Mutating a minibinder against a Helicobacter methyltransferase

The starting design was an 86-residue minibinder modelled against an FkbM family methyltransferase from Helicobacter, possibly a single domain of that protein. The first of its strands lay along a target strand, with helices and further strands on either side. Every structure and binding outcome here came from computation, and none from measurement.

Target sequence: MKKEDVVTLKLTDEDVEYKMYLPFKETDYIQKIVNETKQPYEYDMLQAMLQRIPKGGVVLDVGMNIANHSLFLAANGYKVFSFEANPKMSAIAKKSIALNGFENKIKVYEMGVSNREEVAHFAEEIPYNYGAMSLTQGAPSSAGGGKLQAPRRP

Starting binder sequence: SKLASLKYLFAILKGDSDEVFEEIEKAMKKAKKKRKKKKKKKGAEEFADVFGDTSLEFLVYDEERGEWQLVENIEELLNLLFDSNQ

Modelled complex:
Amino acid sequence: MKKEDVVTLKLTDEDVEYKMYLPFKETDYIQKIVNETKQPYEYDMLQAMLQRIPKGGVVLDVGMNIANHSLFLAANGYKVFSFEANPKMSAIAKKSIALNGFENKIKVYEMGVSNREEVAHFAEEIPYNYGAMSLTQGAPSSAGGGKLQAPRRP
Amino acid sequence: SKLASLKYLFAILKGDSDEVFEEIEKAMKKAKKKRKKKKKKKGAEEFADVFGDTSLEFLVYDEERGEWQLVENIEELLNLLFDSNQ
């Protein structure tokens, strides 16, 4: 792990400091933004989330990528379960987690969360498809069906 | 009408945080062991086994509306996740 690929994020609004491993900071969109700004990607949304969720709570980060959101949350005292099927991305994330000693705050699962029947079928026969939610399958059924508590529409 | 604006972050709003964290971690370990014994278990089904049939509530950000939405069960959460990938 090259020292120049490690970036320190010092966030004065939250009074926290943590590190990220950004091996593709010159080509990857998210990594470039983090390297240039020294802030997490989607920082405004993350700050808004802190205002709405219980302090020290539990968060699920589905499709964590390089753990951009998970690292921010862990630095702010949250506990995270993080899911990423791409082993290349999860390897980067795990290095960042280790850099901060966040192994007990962020639990990583190298798996996708997707349509139950279609992805499970592929995953059993072709395991590398665990995170491939690109098959455009919706929920296995219109199961929210008869009793959907979706926001009312006038 | 598009769920694609929803983010992939889900906060658990119910229960003591330390207890919830420990219970989920234990359930994930148990699901991983069952996956090695069962030939048809899937990542999504393991997720549903851990979080399905629970009183957990989730808060999801709807970027299109600019507001957080309460999601009351795992089936709604899975629907949001799959629809947001469209």

The binder's Tyr8, Phe10 and Ile12 formed backbone hydrogen bonds with the target's Val62, Leu60 and Val58, respectively. Binder Phe21, Ile24, Phe47 and Phe51 covered a hydrophobic patch that included target Leu60, Phe81 and Phe83, while binder Leu9, Leu59, Tyr61 and Trp68 met the target helix bearing Met45, Met49 and Arg52. Salt bridges joined binder Lys7, Asp18 and Glu25 to target Glu42, Lys79 and Lys107. Each candidate was made by mutating the template, the best binder design up to that point, and was compared with it.

The first candidate carried Leu6→Asp, in the first helix, where leucine had no lasting contact with the target. Of the two designs, the candidate was the better predicted binder, and it became the template. Asp6 only grazed target Val62 and Gly63, and the binder moved, losing the contact between its Leu13 and target Pro54. Replacing an unused hydrophobic side chain with a polar one may have helped, but the contacts did not explain the gain.

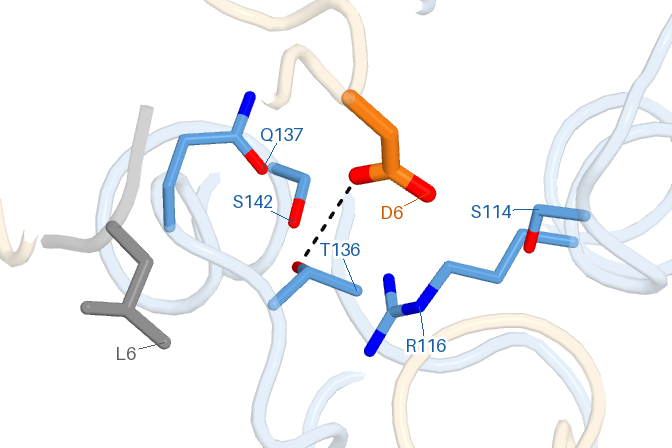
Leu6→Asp near target Ser114, Arg116 and Gln137, with the old side chain in gray, the new one in orange and target residues in blue. Throughout, dashed lines are the polar contacts of just the one model drawn; the text goes by what most predictions agree on, which may be fewer bonds.

Next came Tyr8→Phe, Gly15→Asp and Leu59→Asp. Tyr8 had paired with the backbone of target Val62 and rested against target Gln137, Gly15 lay in a loop without a partner, and Leu59 brushed target Arg52 and Ile53. Once these were introduced, the predicted interaction weakened greatly. No reliable placement of the binder emerged. Removing a hydroxyl, restricting a flexible glycine or putting a charge on a strand could each have been responsible.

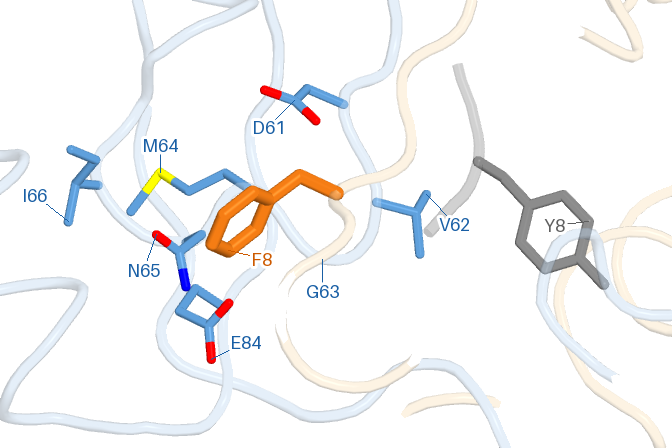
Tyr8→Phe overlaid on the template's pose, near target Asp61, Val62 and Gly63.

Ala44→Arg and Glu46→Arg, both in the third helix, were combined with Leu59→Phe. Ala44 had made a backbone hydrogen bond to target Gly112, Glu46 had leaned on target Met111, and Leu59 had only skimmed the target. The computed verdict was a loss. None of the new residues held a contact, and binder Phe47 left target Phe83. Two long, positive side chains may have unseated the helix, though their effect could not be separated from that of Phe59.

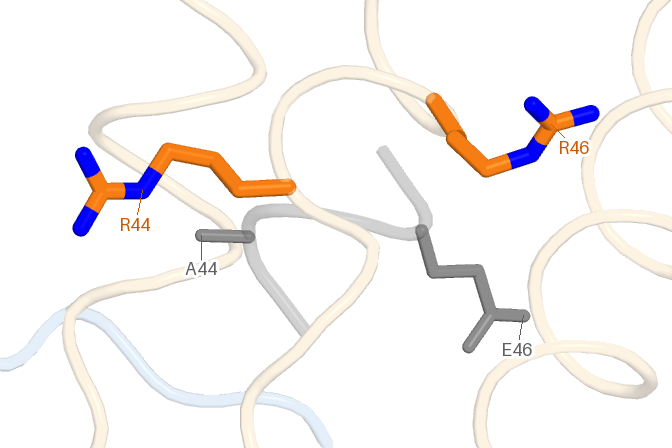
Ala44→Arg and Glu46→Arg, with no target residue near enough to be drawn.

Phe10→Tyr altered the middle of the paired strand, where phenylalanine bonded to the backbone of target Leu60 and lay against both Leu60 and Val62. With it in place, the binder was predicted to underperform the template. Tyrosine kept those contacts, but the binder shifted and its Lys7 lost a salt bridge to target Asp61. The added hydroxyl plausibly brought unwelcome bulk and polarity to a hydrophobic surface.

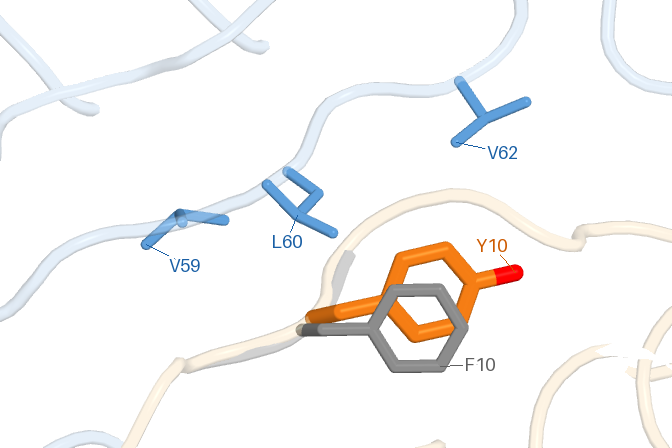
Phe10→Tyr beside target Val59, Leu60 and Val62.

Another candidate joined Asp6→Thr, Val20→Met and Leu81→Met. Asp6 had been close to target Val62 and Gly63, Val20 had sat on target Val58, and Leu81 had hydrogen-bonded to target Ser114. In their presence, modelled binding appeared diminished. Thr6 touched as lightly as before, while Met20 reached target Tyr130 and Met81 reached target Val119. Binder Phe47 and Phe51 came off target Phe83 and Leu60, suggesting that the new contacts were a poor trade for the hydrophobic patch.

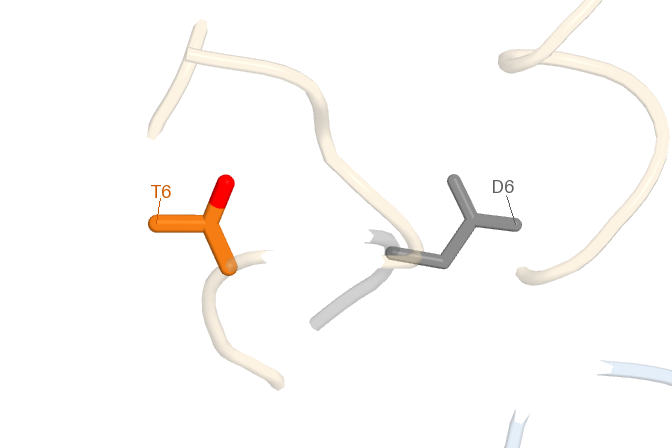
Asp6→Thr, with no target residue within drawing distance.

Phe10→Ala came with Thr54→Phe and Ser55→Asp. Phe10 had covered target Leu60 and Val62, whereas the two loop residues had no settled partners. For this set, the model expected binding to rise sharply, and the candidate became the template. Ala10 kept the backbone bond and the contact with target Leu60, and Phe54 and Asp55 stayed unengaged. In the adjusted pose, binder Trp68 gained target Met45 and Ala48, and binder Glu63 hydrogen-bonded to target His69. A smaller residue 10 may have let the binder seat better, but the loop mutations could also have contributed.

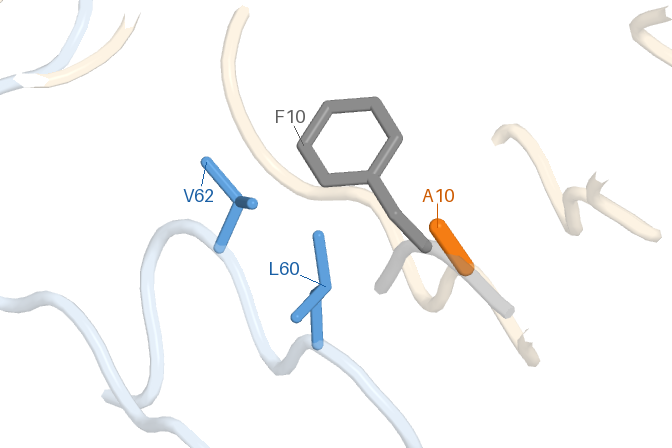
Phe10→Ala next to target Leu60 and Val62.

Ala10→Lys then replaced the methyl group resting on target Leu60. Between template and candidate, the template was by far the better predicted binder. The binder took a different pose, with Lys10 against target Met49 and His69 and salt-bridged to target Asp61, and the residue's backbone bond to Leu60 was gone. A long, charged side chain probably could not fit the original hydrophobic site, and the salt bridge did not compensate.

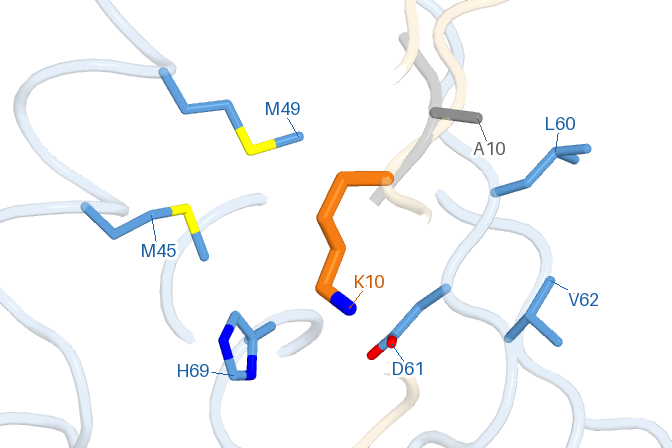
Ala10→Lys among target Met49, Leu60, Asp61 and His69.

Tyr8→Gln changed a strand residue whose only regular contact was now its backbone bond to target Val62. Once it was introduced, the modelled interaction weakened severely. That bond survived, although binder Glu63 lost its hydrogen bond to target His69. Tyrosine suits strands well and may have supported the binder's own fold, since the contacts alone accounted for little of the drop.

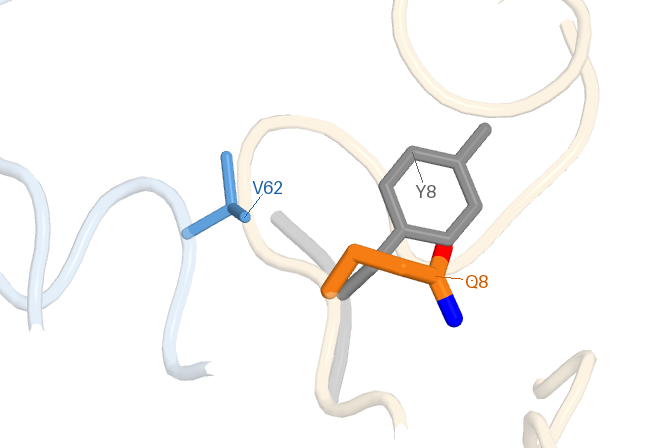
Tyr8→Gln opposite target Val62.

Glu25→Asp, Trp68→Phe and Ser84→Ile were tried together. Glu25 had touched target Phe81 and salt-bridged to target Lys107, Trp68 had spanned target Met45, Ala48, Met49 and Arg52, and Ser84 had been free. The computed verdict was neutral, so the template stayed. Asp25 exchanged the salt bridge for a hydrogen bond to target Tyr109, Phe68 gave up only Met45, and Ile84 found no partner. A smaller aromatic ring apparently covered enough of the target helix.

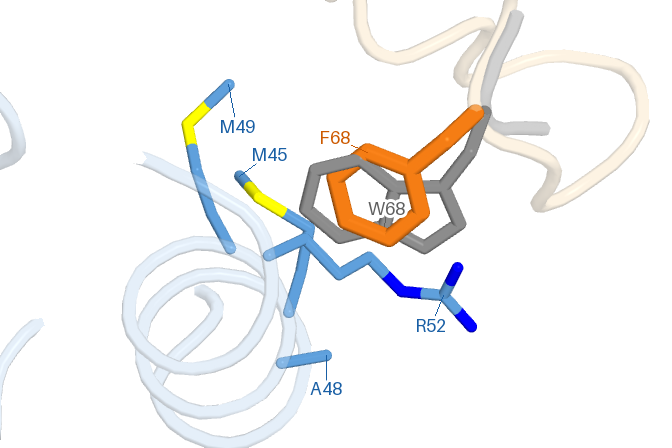
Trp68→Phe facing target Met45, Ala48, Met49 and Arg52.

Lys32→Val affected a position in the second helix with no stable target contact. With valine there, the binder was predicted to roughly match the template. Val32 did reach target Tyr109, but a small hydrophobic contact at the edge of the interface seemed to add little.

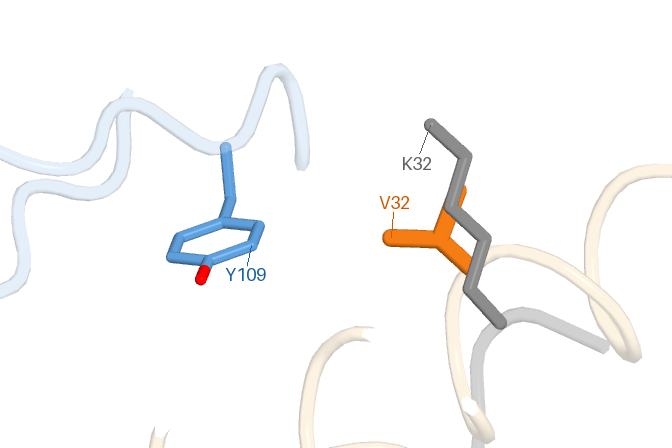
Lys32→Val beside target Tyr109.

Asp53→Gly removed a loop side chain that held no contact with the target. In its presence, predicted binding appeared greatly diminished. Gly53 made no contact either, and the binder moved. The contacts offered no explanation, though glycine may have loosened a loop that helped position the neighboring helix and strand.

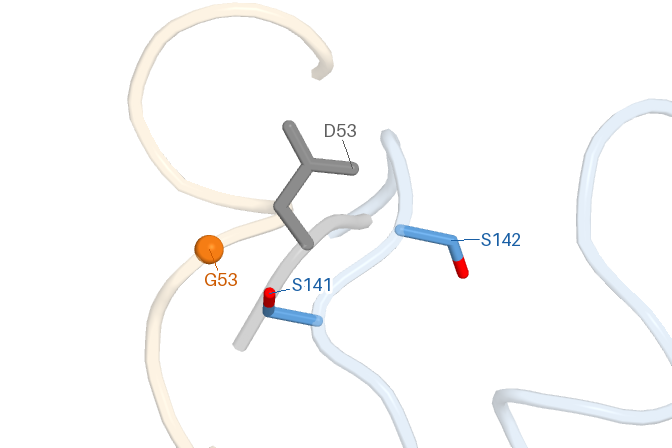
Asp53→Gly near target Ser141 and Ser142.

The next candidate combined Ser1→Gln, Leu9→Val and Asp62→Ser. Of the old residues, only Leu9 had engaged the target, at Met45, Met49, Asp61 and His69. The model expected binding to hold about level. Val9 retained just Met49, and Gln1 and Ser62 stayed clear. A shorter hydrophobic residue seemed adequate here, unless the other mutations masked a cost.

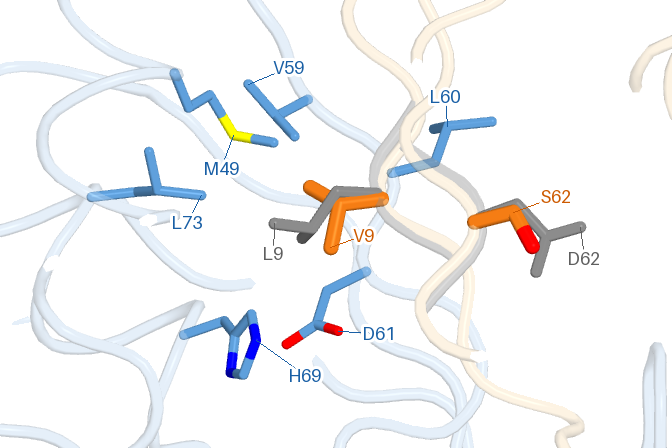
Leu9→Val and Asp62→Ser, with target Met49, Asp61 and His69 among the residues drawn.

Phe47→Val, Glu63→Ile and Gly66→Lys followed. Phe47 had rested on target Phe83, Glu63 had hydrogen-bonded to target His69 while lying near the like-charged target Glu42, and Gly66 had no partner. Neither candidate nor template was clearly the better predicted binder. Val47 touched target Phe83 and Val113, Ile63 lightly met target Glu42 and Met45, and Lys66 remained unengaged. Relief of charge repulsion may have offset the lost hydrogen bond, while valine kept position 47 hydrophobic.

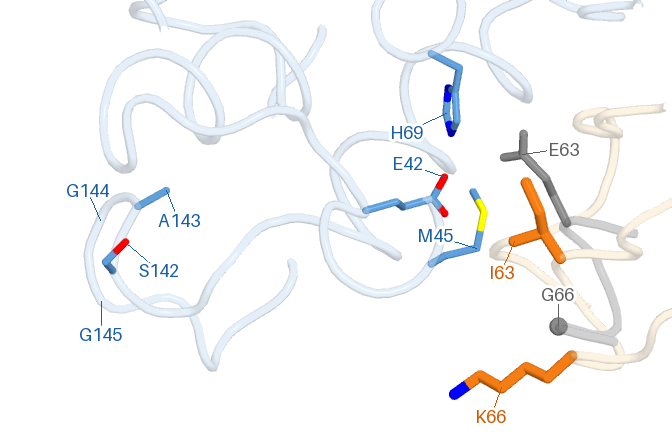
Glu63→Ile and Gly66→Lys, with target Glu42, Met45 and His69 nearby.

Glu64→Val changed a loop residue that had no regular contact with the target. Once it was introduced, the predicted interaction persisted essentially unaltered. Valine found no partner either, suggesting that this charge mattered little.

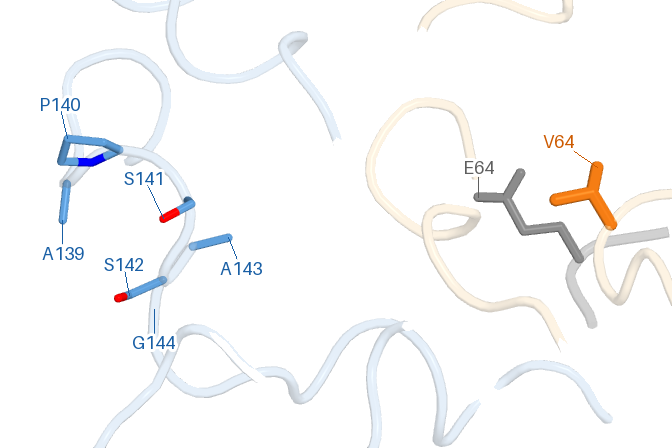
Glu64→Val near the target stretch from Ala139 to Gly144.

Leu3→Phe enlarged a residue in the first helix that had not engaged the target. The computed verdict was a large loss. Phe3 also stayed off the target, while binder Met28 left target Phe83 and binder Phe47 gained target Leu60. These changes did not explain so steep a fall, and the ring may instead have disturbed the binder's internal packing.

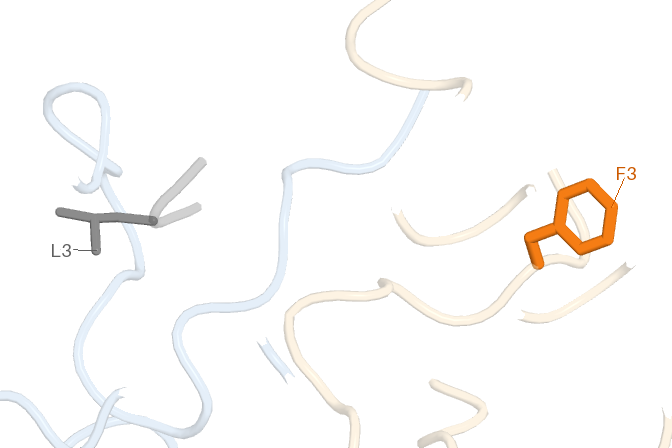
Leu3→Phe, with no target residue close enough to appear.

Leu59→Tyr altered a residue of the second strand that lay against target Arg52. With it in place, the binder was predicted to fall far short of the template. Tyr59 still touched Arg52, but the binder as a whole sat differently. The site probably suited a moderate aliphatic side chain, which would also fit the poorer predictions for the mixed candidates carrying Asp59 or Phe59.

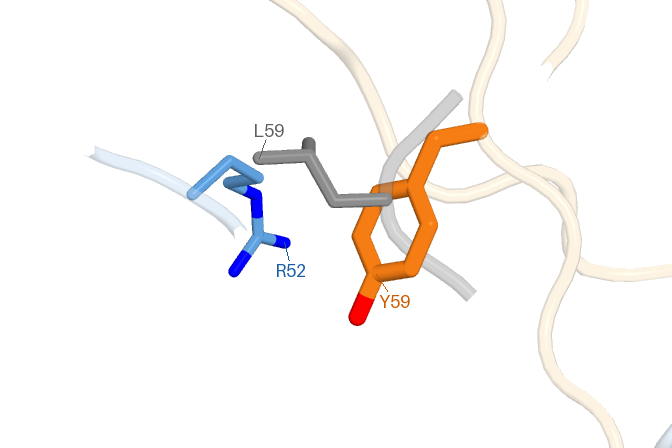
Leu59→Tyr against target Arg52.

Glu25→Lys reversed the charge of a residue that touched target Phe81 and formed a salt bridge with target Lys107. In its presence, modelled binding appeared largely unaffected. Lys25 lay against both residues despite now sharing the charge of Lys107. Together with the Asp25 candidate, this suggested that the salt bridge was dispensable.

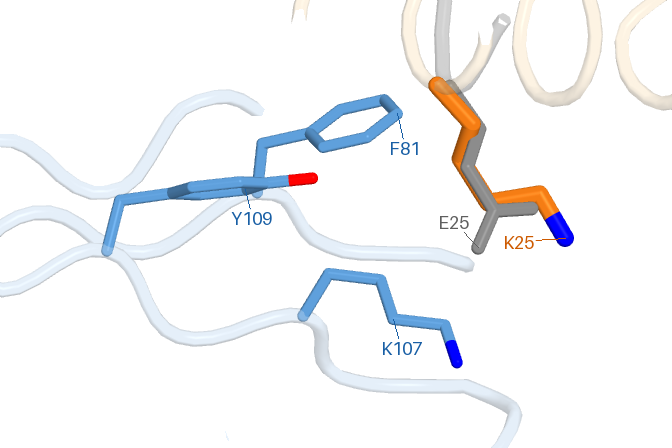
Glu25→Lys with target Phe81, Lys107 and Tyr109.

The best design overall carried Leu6→Asp, Phe10→Ala, Thr54→Phe and Ser55→Asp. Its interface was modelled with confidence, and it was predicted to bind far better than the starting design.

Final binder sequence: SKLASDKYLAAILKGDSDEVFEEIEKAMKKAKKKRKKKKKKKGAEEFADVFGDFDLEFLVYDEERGEWQLVENIEELLNLLFDSNQ

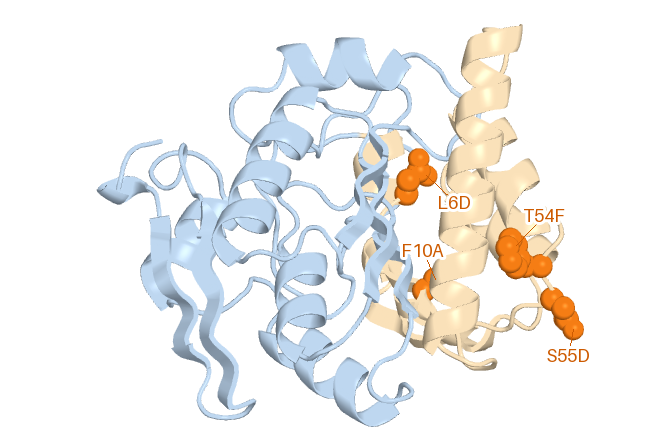
The whole final complex, with the target in pale blue, the binder in pale orange and the side chains that differ from the start as orange spheres.

For this target, the predictions favored a binder strand whose positions 8, 10 and 12 paired with target Val62, Leu60 and Val58, with tyrosine at 8 and a small nonpolar residue at 10. They favored keeping hydrophobic side chains at binder 21, 24, 28, 47 and 51 over the patch around target Phe81 and Phe83, although only 47 was varied. Against the target helix from Met45 to Arg52, they favored an aliphatic residue at binder 9, leucine at 59 and an aromatic ring at 68. Away from the main contacts, they preferred aspartate to leucine at binder 6 and were indifferent to the changes tried at 25, 32 and 64.

The predictions argued against tyrosine or lysine at binder 10, glutamine at 8, tyrosine at 59, and new contacts gained at the expense of the hydrophobic patch. They also favored keeping binder Leu3 and Asp53 over phenylalanine and glycine, respectively, even though neither residue held a contact with the target.